The target was an RNA binding protein from Staphylococcus saccharolyticus, possibly represented by a single domain.

Target sequence: MLSGKQMRYLRSLAHKIDPTFHVGKGGMNGNMTKQINEILKNHELVKIHILQNNFDDKNDLAQELASATQSELVQVIGSMIVLYKEVENNKEITLP

Starting minibinder sequence: SLNQPIDMTDAQIDFVLKRIGEIQPDFKITDEIREQFHQAMRKMKTVRRAARAAYFFTAIKLAEQGLEMDPELNVEMFVKLVREALREVQ

Predicted structure:
């Protein structure tokens, strides 16, 4: 569980990263979820761009993804979802 | 309805996981997977959220085992399984 200070730090970092995954008009499916999970194994902070604005509540999707990937939901802003998961190797983020 | 508040018990969550294993018998449901599924499902407060979380979770775990997900395990099936658990299990 992340503290408020740690979460604010992660949100500041999230501003600087580009999306690494895009979800199209068909919405999120199992294959996309698998790919996001694989990205989280190697990158502690992952930004996901939701290209479609009406099939899913972005907040609900974000909570569901965070739970399914065992990651922390950092941010939902506009069409972007940011997830954080500690990696065992090649850590790049030191939490305050 | 799909948006009604829910608070699934451990027995109800186990029921859903057991049914997943019956539909997908090659899924190796370890103690770690069971615990992670419980953690994921406890956070979901509606039938819709629980069903979608279960769907995404199952897709991830099958992929980690190198398995193809049975087409029967779609979101609509997960809605049915969550509702069955709520109705039939205490």
């Amino acid at each position: 569980m992340l503290s408020g200070k740690q979460m604010r730090y992660l949100r500041s970092l999230a501003h600087k990263i580009d999306p690494t995954f895009h979800v199209g008009k068909g919405g999120m499916n199992g294959n996309m979820t698998k790919q996001i999970n694989e990205i989280l194994k190697n990158h502690e902070l992952v930004k996901i761009h939701i290209l479609q604005n009406n099939f899913d509540d972005k907040n609900d999707l974000a909570q569901e993804l965070a739970s399914a990937t065992q990651s922390e939901l950092v941010q939902v802003i506009g069409s972007m979802i940011v997830l954080y998961k500690e990696v065992e190797n090649n850590k790049e983020i030191t939490l305050p | 309805s799909l948006n009604q508040p829910i608070d699934m018990t451990d027995a109800q969550i186990d029921f859903v996981l057991k049914r997943i294993g019956e539909i997908q018998p090659d899924f190796k449901i370890t103690d770690e997977i069971r615990e992670q599924f419980h953690q994921a499902m406890r956070k979901m407060k509606t039938v819709r959220r629980a069903a979608r979380a279960a769907y995404f979770f199952t897709a991830i775990k099958l992929a980690e085992q190198g398995l193809e997900m049975d087409p029967e395990l779609n979101v609509e099936m997960f809605v049915k399984l969550v509702r069955e658990a709520l109705r039939e299990v205490q």

All structures and binding changes described here were computed, with each variant judged by its predicted interface rather than by experiment.

Once F56N was introduced, the binder was predicted to bind more loosely than the starting design, which remained the current lead. F56, on binder helix 3, had rested against target M28, T33, L61 and E64, and with asparagine in its place the complex could not be modelled reliably. A small polar amide probably could not replace an aromatic ring on this partly hydrophobic surface.

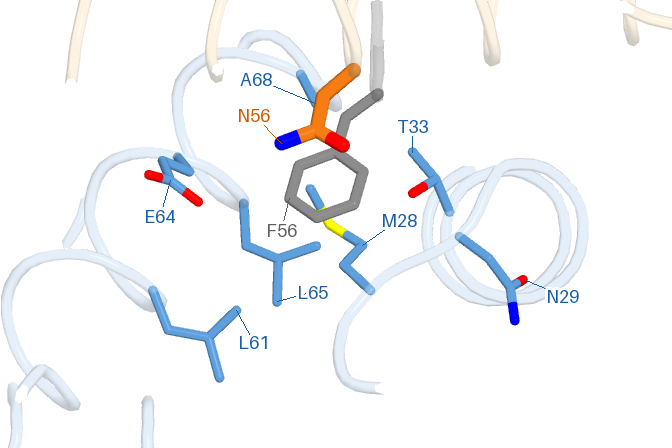
F56N near target M28, T33, L61 and E64, with the old side chain in gray, the new one in orange and target residues in blue. Here and below, any dashes link polar atoms that lie close in one sampled model; only those that persist from model to model count as bonds in the text.

A63G+D70S was predicted to improve binding and became the current lead. A63, on binder helix 3, had lain against target K34, which the glycine only grazed. Binder position 70, in a loop, made no lasting contact as either aspartate or serine. The contacts did not explain the gain, and neither mutation was tested alone.

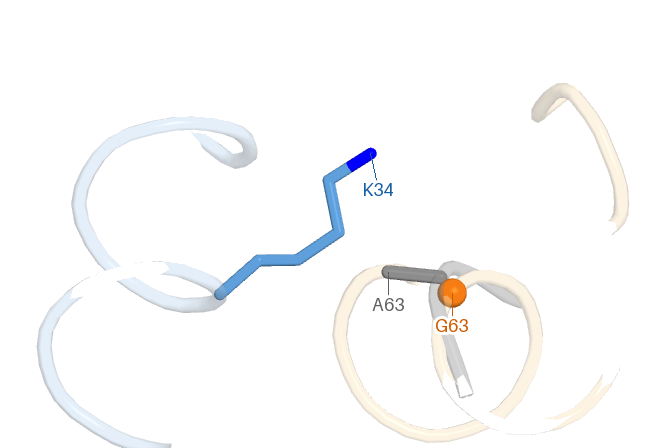
A63G beside target K34.

With E64H, the predicted hold of the binder on the target loosened greatly, and the mutation was discarded. Binder E64, on helix 3, had formed a hydrogen bond to target N37 and a salt bridge with target K41. The histidine variant had no dependable docking arrangement. Histidine can form hydrogen bonds but lacks glutamate's negative charge, so the loss of pairing with the lysine was a likely cause.

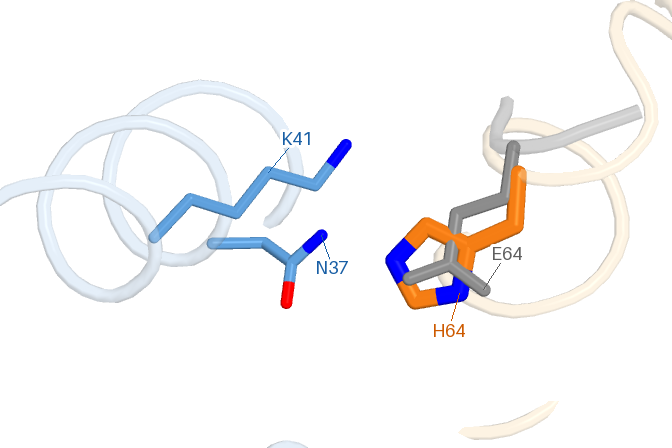
E64H with target N37 and K41.

In the R52K+F56R design, the modelled interaction with the target was much weakened, and the current lead was kept. On binder helix 3, R52 had formed a salt bridge with target E64, while F56 had covered target M28, N29, T33, L61 and E64. The variant could not be placed with confidence. Lysine preserved the charge at position 52 with a shorter reach, whereas arginine brought a charge to the hydrophobic contact at 56. The second change was the more drastic and echoed F56N, but their effects were not separated.

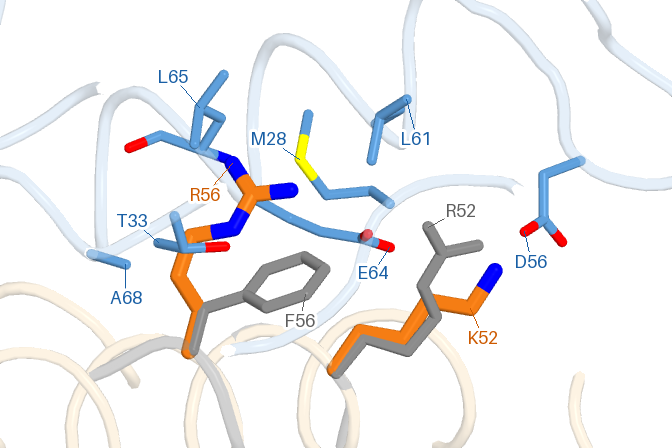
R52K+F56R laid onto the earlier design's pose, near target residues including M28, T33, L61 and E64.

Once R49Q was made, the binder was expected to bind far more tightly, and this design became the current lead. R49, on binder helix 3, had contacted target D60 and E64 and formed a salt bridge with D60. Glutamine gave up the salt bridge, stayed against both residues and hydrogen bonded to target Q63. Further along the helix, binder I60 gained contact with target K34. The shorter, neutral side chain may have let the helix seat better. The hydrogen bond was unlikely to be the whole explanation, since R49 had also reached target Q63 in the starting design.

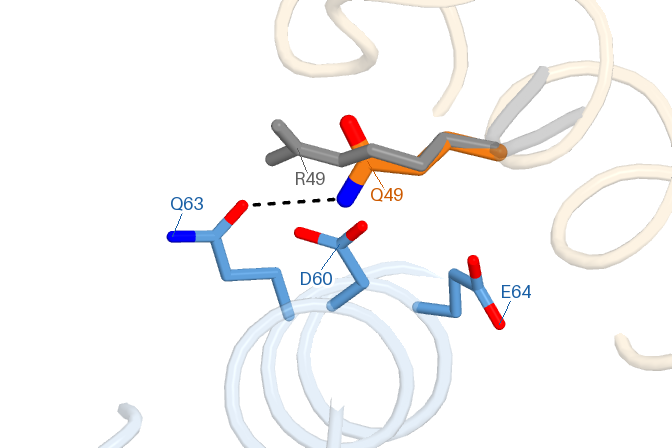
R49Q with target D60, Q63 and E64.

The computed effect of I60V+K61P, relative to the current lead, was a large reduction in binding, and neither mutation was kept. On binder helix 3, I60 had nestled among target T33, K34, N37, A68 and T69, and K61 had hydrogen bonded to target Q70. No trustworthy binding mode emerged for the variant. Valine would fill less of the space occupied by isoleucine, while proline would remove the hydrogen bond and could distort the helix. Either might have accounted for the loss.

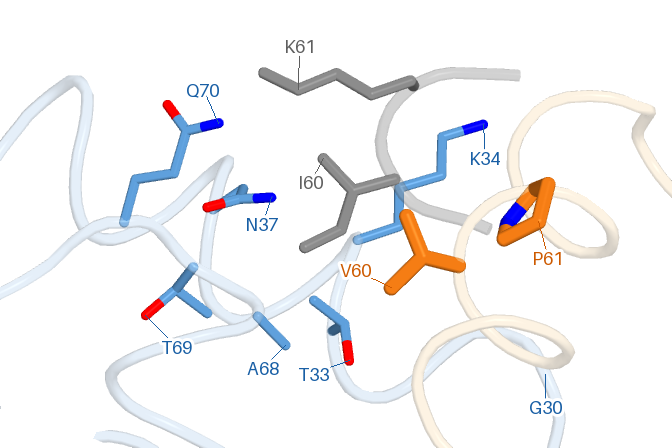
I60V+K61P near target residues including T33, K34, N37, A68, T69 and Q70.

With V47I, the binder's predicted grip on the target was essentially unchanged, and the mutation was not carried forward. Although binder position 47 lay on helix 3, neither valine nor isoleucine engaged the target consistently. An extra methylene group there apparently mattered little.

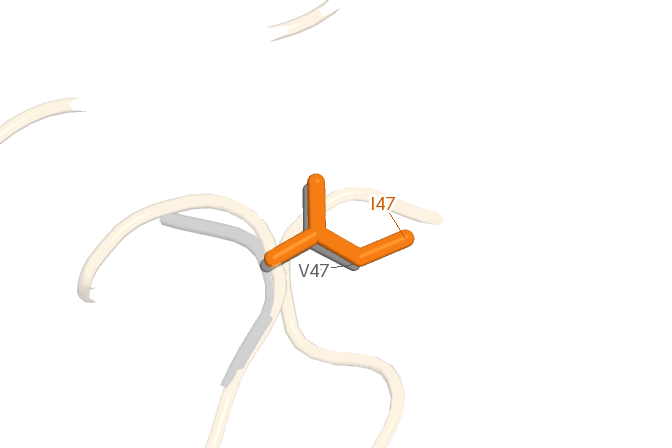
V47I, with no target residue close enough to be drawn.

In the Y55H+A59F design, the predicted interaction was greatly weakened, leaving the current lead in place. Y55 and A59, on binder helix 3, had both sat against target G30. Histidine lost steady contact with the target, while phenylalanine touched target G30, N31 and K34, and binder I60 lost its contact with K34. Because glycine has no side chain, a helix can approach it closely, and a bulky ring at position 59 may have obstructed that approach despite its wider reach. Loss of the tyrosine contact could also have contributed.

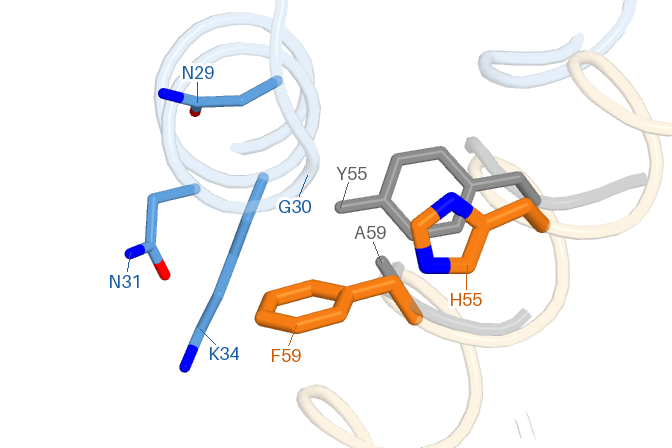
Y55H+A59F beside target N29, G30, N31 and K34.

Once F56W+E64Q was introduced, the modelled binder held the target far more loosely, and the design was set aside. Binder F56 had contacted target M28, T33, L61, E64 and L65, of which tryptophan retained only M28 and L65. Glutamine at binder position 64 still touched target N37 but lost both the hydrogen bond to it and the salt bridge with target K41.

Neighboring contacts also shifted. Binder Y55 moved from target G30 to M28, binder A59 left G30, and binder I60 left target T33 while gaining a backbone hydrogen bond with target N37. This suggested that the larger ring had displaced the helix, although removing the charge at position 64 might have been costly in itself, as with E64H.

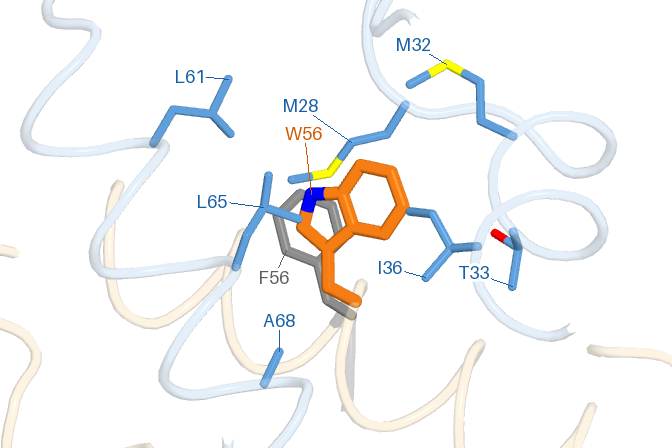
F56W among target residues including M28, T33, L61 and L65.

M69D+L86V was predicted to strengthen binding and was adopted as the current lead. M69, in a binder loop, had made no sustained contact with the target, whereas aspartate formed a salt bridge with target K34. Binder I60 no longer touched that lysine. Position 86, on binder helix 4, had no stable target contact before or after. The new charge pair at the edge of the interface was the most plausible source of the gain, but it was not isolated from L86V.

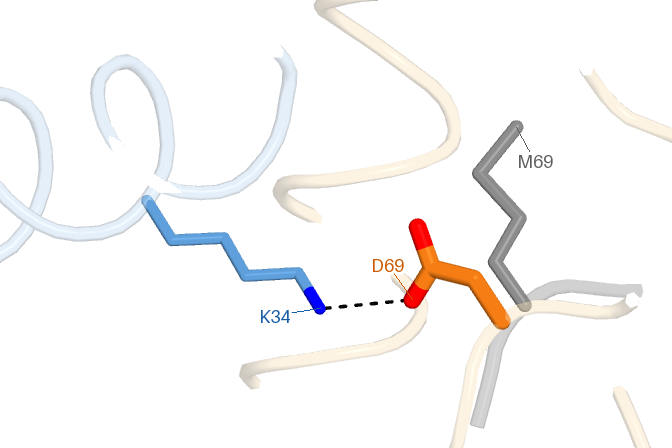
M69D with target K34.

With F27L, the computed hold on the target stayed about the same, and the current lead was retained. Binder position 27 lay in a loop and made no persistent target contact with either side chain. Exchanging one hydrophobic residue for another appeared to be tolerated there.

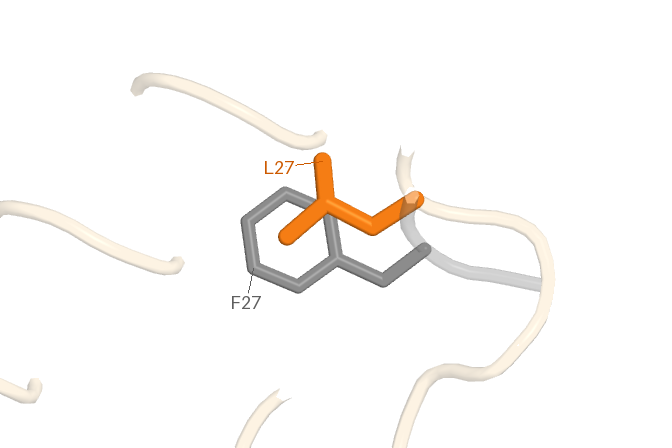
F27L, with no target residue near enough to be shown.

In the R48H+R52Q design, the interaction was predicted to be much weaker, and both mutations were dropped. On binder helix 3, R48 had only brushed target E64, whereas R52 had lain against it and formed a salt bridge. The placement of the variant on the target was uncertain. The mutations removed positive charge facing an acidic residue, and R52Q seemed the likelier cause because it replaced the closer partner. Charge alone might not suffice, since the earlier design containing R52K had also fared poorly, but position 52 was never changed by itself.

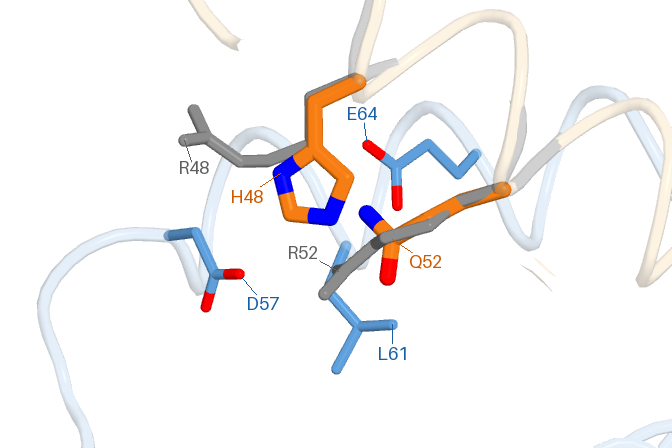
R48H+R52Q laid onto the earlier design's pose, near target D57, L61 and E64.

Once A40F+A59D was introduced, predicted binding became far looser, and the current lead stood. A40, on binder helix 2, had rested on target S67, and A59, on helix 3, on target G30. The variant yielded no reliable model of the complex. Both alanines probably occupied tight spaces, where phenylalanine could clash and aspartate could be left with a partly buried charge. Together with the design containing A59F, this was consistent with a need for a small residue at position 59, though neither design isolated it.

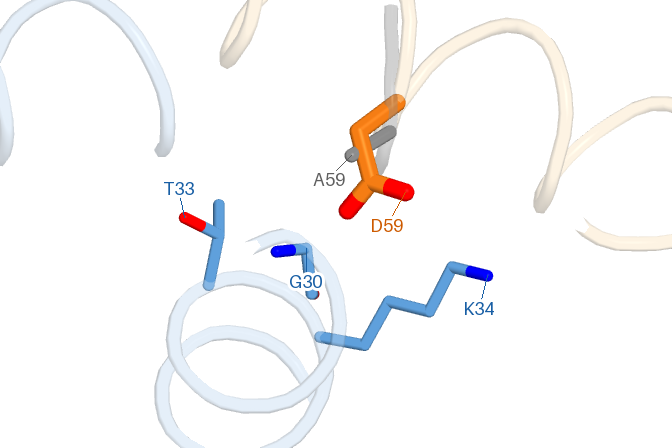
A59D near target G30, T33 and K34.

Relative to the current lead, L67M did essentially nothing to predicted binding and was not retained. Neither leucine nor methionine at this binder loop position kept up a contact with the target, and the two are similar in size and hydrophobicity.

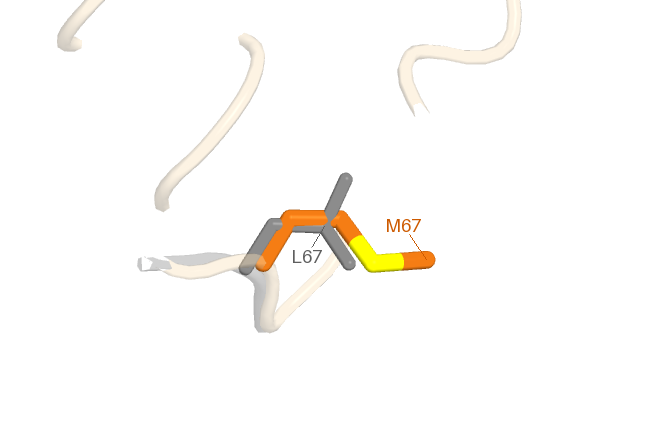
L67M, with no target residue within drawing range.

With F56K+E64W, the binder's modelled hold loosened sharply, and the design was rejected. Binder F56 had lain on target M28, T33, L61 and E64, and binder E64 had paired with target N37 and K41. The variant docked differently, with K56 forming a salt bridge to target D18 and W64 lying against target P19, H22, H49 and L51. Putting a charge in place of the ring and a ring in place of the charge probably left the binder mismatched to its original site, and the new contacts did not compensate.

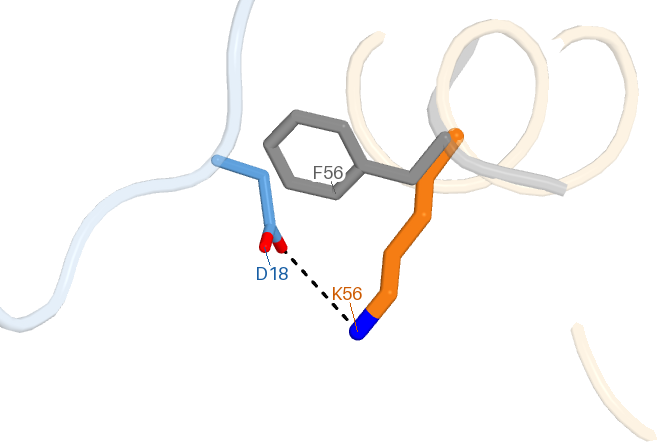
F56K near target D18, with the old binder laid onto the new pose.

In the Q49R design, the predicted interaction was weakened, and glutamine was kept. Binder Q49 had contacted target D60 and E64 and hydrogen bonded to target Q63. Restoring arginine recovered the salt bridge with D60 but lost the contacts with E64 and Q63. This agreed with the earlier R49Q result and suggested that the fit of the side chain mattered more here than charge pairing.

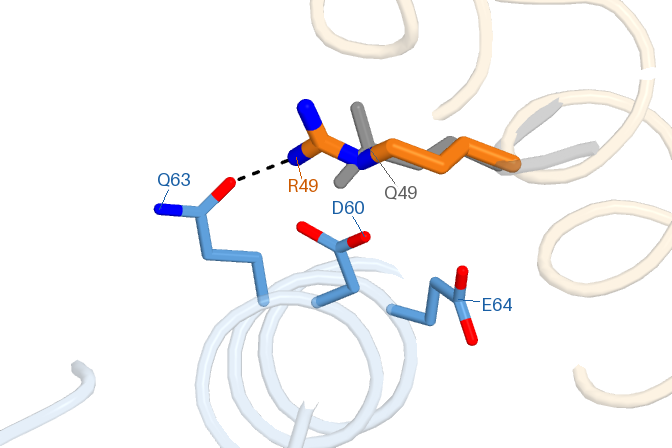
Q49R with target D60, Q63 and E64.

The best design overall carried R49Q, A63G, M69D, D70S and L86V. It had a confidently modelled interface and was predicted to bind far better than the starting design.

Final minibinder sequence: SLNQPIDMTDAQIDFVLKRIGEIQPDFKITDEIREQFHQAMRKMKTVRQAARAAYFFTAIKLGEQGLEDSPELNVEMFVKLVREAVREVQ

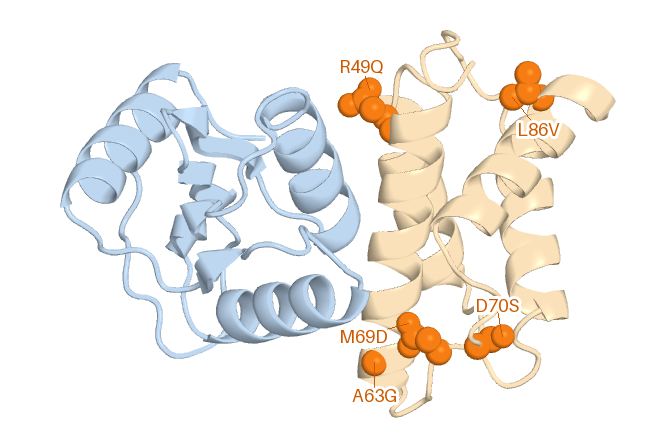
The whole final complex, with the target in pale blue, the binder in pale orange and side chains that differ from the start as orange spheres.

The predictions favored an interface carried mainly by binder helix 3, with a closely fitted hydrophobic center. Phenylalanine at binder position 56 suited the surface around target M28, T33 and L61, and every design with a polar, charged or larger replacement fared worse. Beside it, the best design kept binder I60 against target T33, N37, A68 and T69, binder F57 on target A68, and binder Y55 and the small A59 against target G30. Binder Q36, A40 and M44 added contacts with target Q70, S67 and E64, respectively.

Around this center, the predictions favored glutamate at binder position 64 for target N37 and K41, and glutamine rather than arginine at binder position 49 for target D60, Q63 and E64. Single mutations supported both preferences. Evidence from paired mutations also pointed to arginine at binder position 52 for target E64 and aspartate at binder position 69 for target K34, while binder K61 supplied a hydrogen bond to target Q70. The predictions argued against replacing binder F56 or removing the charge of binder E64 and, less directly, against bulk or charge at binder position 59 and proline within helix 3. Conservative changes at positions without steady target contact offered little predicted benefit on their own.